# Side-chain variation at a nanobody interface

The starting design is a 116-residue nanobody modelled against a bacterial Type I restriction enzyme R protein N-terminal domain-containing protein. All structures and binding outcomes here are computational predictions, not measurements.

Target sequence: MTHETLFDPIRKKDVPATPEEHVRQATVRYLLDVVKVPEHLIAVEFPLSSIDVKTADRVDIMVHNFRAGAPLNKPWLLVECKAPGEYTWPVLQQQLNKYLQILTPNYVMLALGDCVRYFELDSVMRRFKKIECLPAFE

Starting nanobody: QLQLVESGGGLVQAGGSMRLSCAASGSIVLSEMGWHRQAPGKQRELVAAIFGGKTNYDDSVKGRFTISRDNTKNTVYLQMNSLKVEDTAVYYCARKLFPYSNLYYWGQGTQVTVSS

Co-folded model of the target and the binder:
């Protein structure tokens, strides 16, 4: 392979520089530099089997909740990454719904390259509602 | 494809200030954004770039120009202070969807003319 690699600062390894990996790494940069998420709370390619679920599924990026005693299945943020032209909305929604059966994040981010969507859990309505940006991390 | 529309250019006296804007049709959150300029008879050169919270400037503009972004408006700005005649150029907004790629998306450009 003559393809370039990207260094993943979370997993501490070089990974193939696919279009989706570019989106994933740009999202990590955004979380670190703009949202100011502590590095140790970011997980990349997080295995859902870690939450007692018998599945091989992995989520692209997860930000753990920093609150004391927070359950592993209630992260602060769940991110799904796709490169432009590498998804359809129905398939993306199906994939996200699958993860949300296992995880209850405060926020969801869809990192789709030139399209980015954010959602916040509305505990009263028990639904995710669209928001314009992630709040400051605290 | 993604559209970039520059505005804010024009004529300004040396020592003056000017602010350029670049509105993108899609989200810039995950992109490296930049400003390049091309003076008559010269090659296009990088002026300033921003990716995440990091900025980079050409030495000739450090301390005088500031690049910034508003992710909610999908807009990038170039604040140009203490303008010099040698800053006269067409200024182009540039976007890299993949920050380590050499693939750029360009705006149409906006003329900045600095008179003495």

Numbering runs sequentially along each chain, without an antibody scheme. The nanobody lies across a helical stretch of the target and a neighbouring loop and strand. Its CDR1 spans both, with Leu30 against target Ala26, Thr27, Ala111 and Val116. CDR2 meets the helix near target Arg29, CDR3 lies around target His22, and framework Leu2 touches target Asp114. Each trial modifies the baseline, the best design so far.

## 1. L97I and Y100N

In CDR3, Leu97 touches target Pro84, Gly113 and Asp114, while Tyr100 rests against target Leu6 and His22. With both mutated, predicted affinity falls. The variant cannot be placed reliably on the target, so contacts offer no explanation and neither mutation can be singled out.

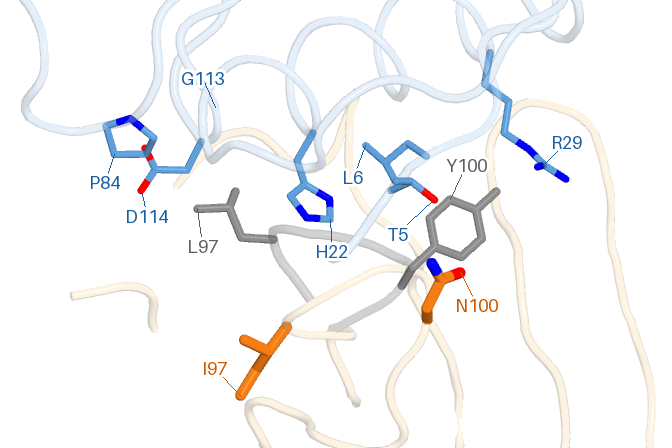
L97I and Y100N, with old side chains gray, new ones orange and target residues, including Leu6, His22 and Asp114, blue. Dashes in these pictures mark polar contacts in a single prediction; the text follows the consensus of the predictions, so the two can differ.

## 2. G53T and F98Y

Gly53 in CDR2 only grazes target Asp33 and Val34, and Phe98 in CDR3 contacts target Pro19 and His22. Predicted affinity rises, and both mutations enter the baseline. Thr53 hydrogen-bonds to Asp33 through its backbone and side chain, while Tyr98 meets target His22, Val23 and Gly113. Binder Pro99 and Tyr100 also gain contact with target Ala26 and Arg29, respectively. A hydroxyl plausibly suits the acidic Asp33, although this trial cannot divide the credit.

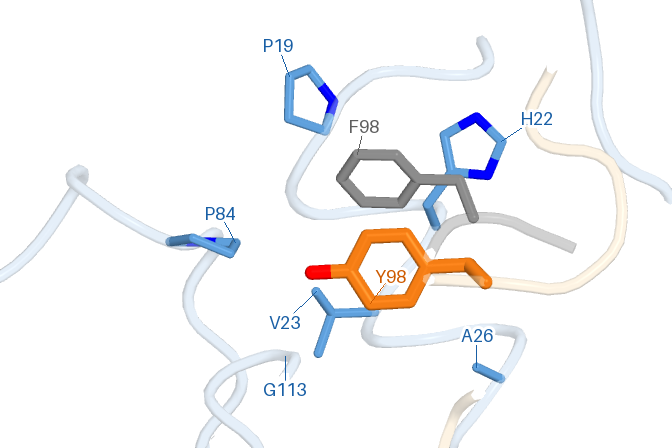
F98Y among target residues including Pro19, His22, Val23 and Gly113.

## 3. Y104L

Tyr104 in CDR3 has no persistent contact with the target. Leucine here raises predicted affinity and is carried forward. It makes no steady contact either, so any benefit is presumably indirect, perhaps through the shape of the loop.

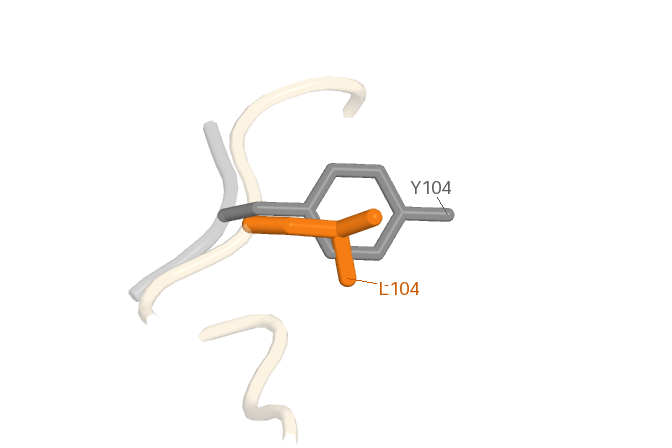
Y104L, with no target residue near enough to be drawn.

## 4. T53N

This mutation replaces the binder threonine that hydrogen-bonds to target Asp33. Predicted affinity falls, and threonine stays. Asn53 still touches Asp33, but a bond to that residue's backbone replaces the earlier ones. Polarity alone seems insufficient without the right geometry.

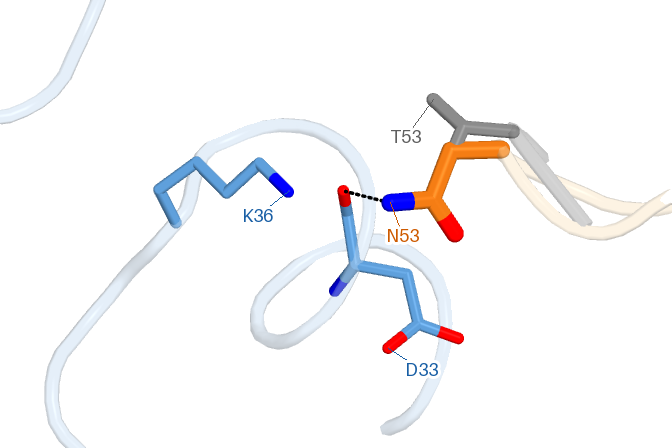
T53N beside target Asp33 and Lys36.

## 5. T53G

Returning binder Thr53 to glycine removes the side chain facing target Asp33. The result is a fall in predicted affinity. Gly53 holds no steady contact, and binder Tyr100 loses target Arg29, although Leu30 gains target Ala111. This isolated reversal suggests that threonine contributes in its own right.

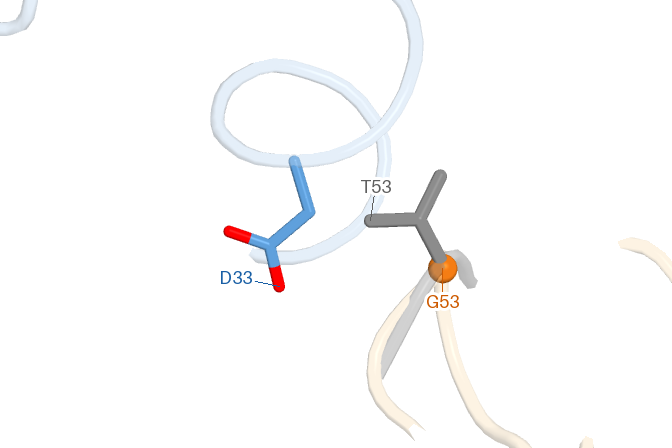
T53G beside target Asp33.

## 6. V29F and F51H

Val29 in CDR1 leans on target Tyr30, and Phe51 in CDR2 on target Arg29. When the first is enlarged and the second made more polar, predicted affinity falls sharply. No dependable pose emerges. Crowding at position 29 or a poorer partner for the arginine could be responsible, but both are conjecture.

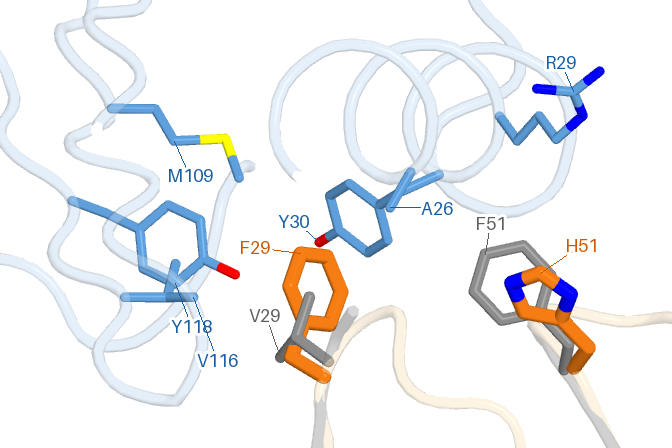
V29F and F51H laid onto the baseline pose, near target Arg29, Tyr30 and Tyr118.

## 7. V29A and G52N

Binder Val29 contacts target Tyr30, whereas Gly52 in CDR2 just brushes target Asp33 and Val34. The paired mutations bring a large fall in predicted affinity. Ala29 scarcely reaches the target, Asn52 sits against Asp33 and Val34, and neighbouring Thr53 loses its hydrogen bonds. Lost nonpolar contact, a disturbed CDR2 or both may account for the result.

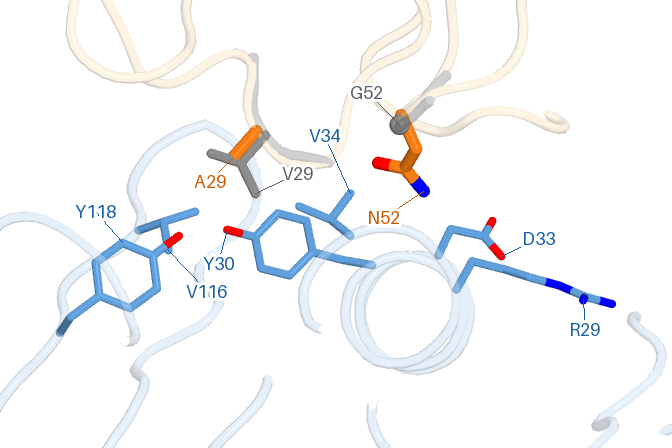
V29A and G52N with target residues including Tyr30, Asp33 and Val34.

## 8. Y100V

Binder Tyr100 spans target Leu6 and Arg29. With valine in its place, predicted affinity falls. Val100 keeps Leu6 but loses Arg29, suggesting that a short, branched side chain cannot cover the surface that the ring does.

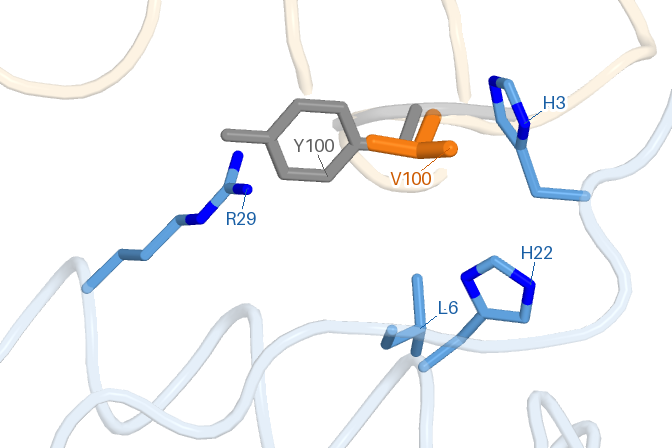
Y100V with target His3, Leu6, His22 and Arg29.

## 9. L103K

Leu103 in CDR3 has no consistent partner on the target. Predicted affinity rises with lysine, which joins the baseline. Lys103 also lacks a steady partner, leaving the gain unexplained by contacts. A charged residue may simply suit this position better if it faces solvent.

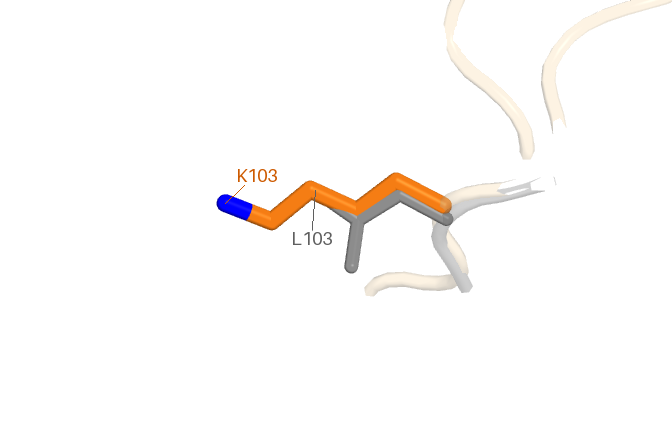
L103K, with no target residue within drawing distance.

## 10. Y98F

Binder Tyr98 lies against target His22, Val23, Ala26 and Gly113. Removing its hydroxyl lowers predicted affinity, so tyrosine is retained. Phe98 loses Ala26 while keeping the other contacts. The hydroxyl probably helps through reach or ring placement, since no hydrogen bond to the target is seen for it.

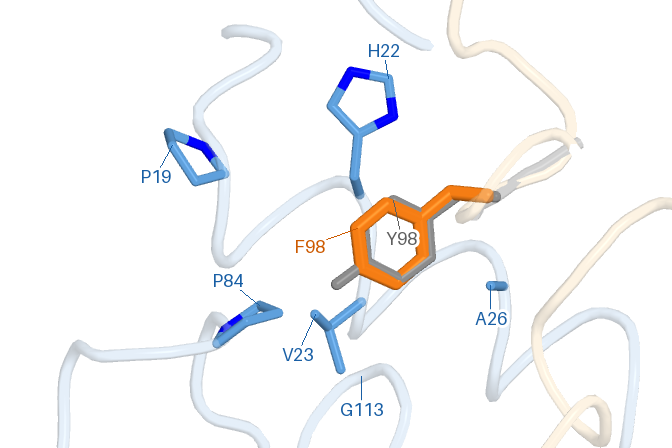
Y98F among target residues including His22, Val23, Ala26 and Gly113.

## 11. V29I and T53G

Binder Val29 touches target Tyr30, and Thr53 bonds to target Asp33. Under this combination, predicted affinity falls. Ile29 additionally reaches target Tyr118, and binder Asn102 bonds to the backbone of target Met1, but the Asp33 hydrogen bonds vanish along with contacts elsewhere. T53G is unfavourable alone and could explain the loss, leaving the effect of isoleucine unresolved.

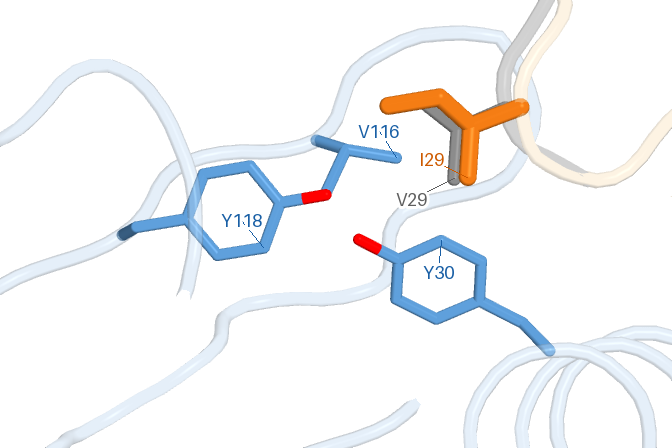
V29I beside target Tyr30, Val116 and Tyr118.

## 12. F51D

Aspartate replaces the binder ring that rests on target Arg29. Predicted affinity falls, even though Asp51 forms a salt bridge with that arginine. Binder Lys54 also loses contact with target Asp33. The charge pair may not repay the cost of stripping water from a carboxylate and giving up the aromatic surface.

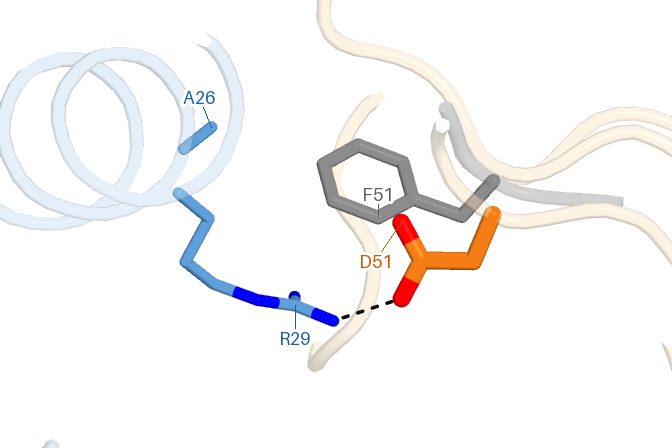
F51D beside target Ala26 and Arg29.

## 13. T53I and Y98M

Binder Thr53 bonds to target Asp33, while Tyr98 contacts target His22, Val23, Ala26 and Gly113. A steep fall in predicted affinity follows their replacement. Ile53 touches Asp33 without hydrogen bonding, Met98 misses Ala26, and binder Tyr100 loses target Arg29. Both mutations plausibly contribute, though their shares are unknown.

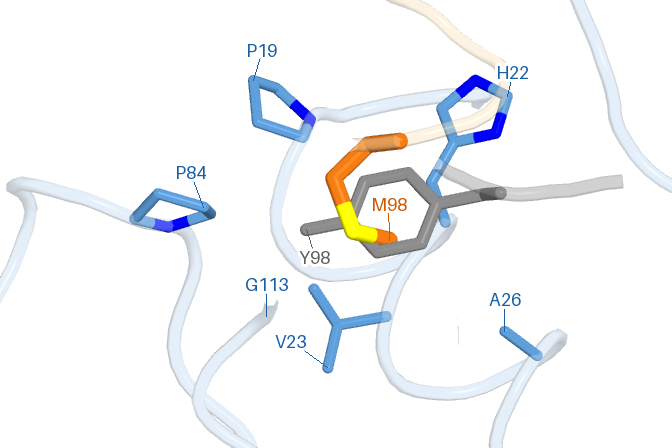
Y98M among target residues including His22, Val23, Ala26 and Gly113.

## 14. S101T

Ser101 in CDR3 makes only glancing contact with target His22. Threonine adds a methyl group, and predicted affinity falls markedly. Thr101 remains marginal, but contacts shift elsewhere. Binder Leu2, Ser27 and Leu30 lose target Asp114, Val116 and Gly113, respectively, while new contacts form at target Tyr30 and His22. The added branch may reshape CDR3 and tilt the nanobody away from the target loop.

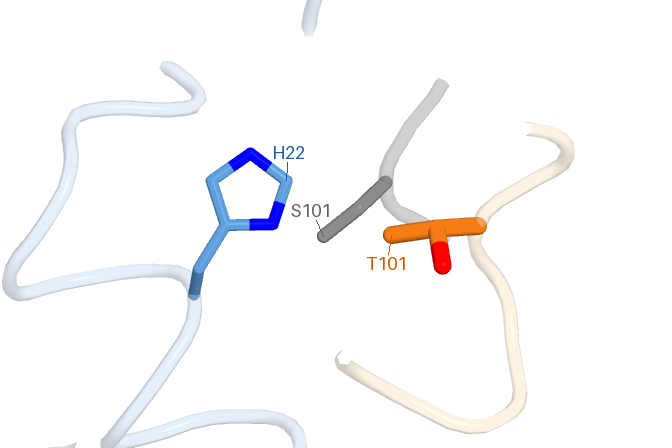
S101T beside target His22.

## 15. S27N

Ser27 in CDR1 forms a backbone-to-backbone hydrogen bond with target Asp114 and touches target Cys115 and Val116. With asparagine, predicted affinity falls far below the baseline. The bond and the Val116 contact survive, but Cys115 is lost, and binder Leu30 parts from target Gly113. This close approach probably favours a small side chain, although such modest changes only partly explain the size of the fall.

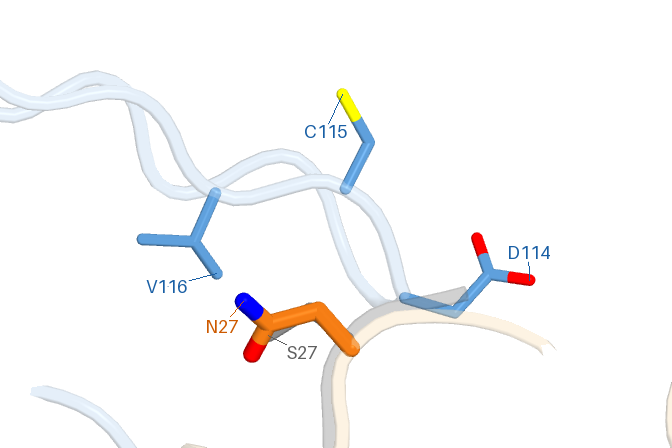
S27N beside target Asp114, Cys115 and Val116.

## What the predictions favour

The best design is the baseline set in trial 9, carrying G53T, F98Y, L103K and Y104L. Its predicted affinity is far above that of the start, and its interface is modelled with confidence.

Final nanobody: QLQLVESGGGLVQAGGSMRLSCAASGSIVLSEMGWHRQAPGKQRELVAAIFGTKTNYDDSVKGRFTISRDNTKNTVYLQMNSLKVEDTAVYYCARKLYPYSNKLYWGQGTQVTVSS

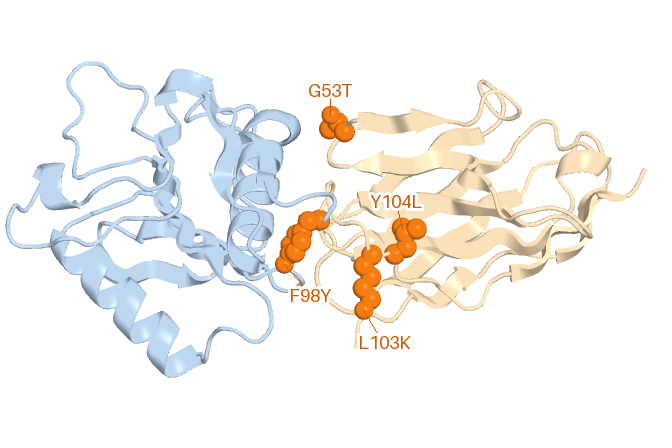
The final complex, with the target pale blue, the binder pale orange and side chains that differ from the start as orange spheres.

Along the target helix, the predictions favour a threonine at binder position 53 that hydrogen-bonds to Asp33. They also favour aromatic side chains: Phe51 against target Arg29, Tyr98 against target His22, Val23 and Ala26, and Tyr100 across target Leu6 and Arg29. At the target loop, the small Ser27 is preferred beside Asp114. Binder Leu2, Val29, Leu30 and Leu97 supply further nonpolar contact, though none is tested alone. Away from direct contact, Lys103 and Leu104 are preferred to the original residues.

The predictions argue against enlarging binder Ser27 or Ser101, shortening Tyr100, removing the hydroxyl at position 53 or 98, and trading Phe51 for a salt bridge. Keeping Gly52 also seems prudent, although that evidence comes from a paired mutation. On this surface, a new contact is not expected to help if it displaces the packing and hydrogen bonds already in place.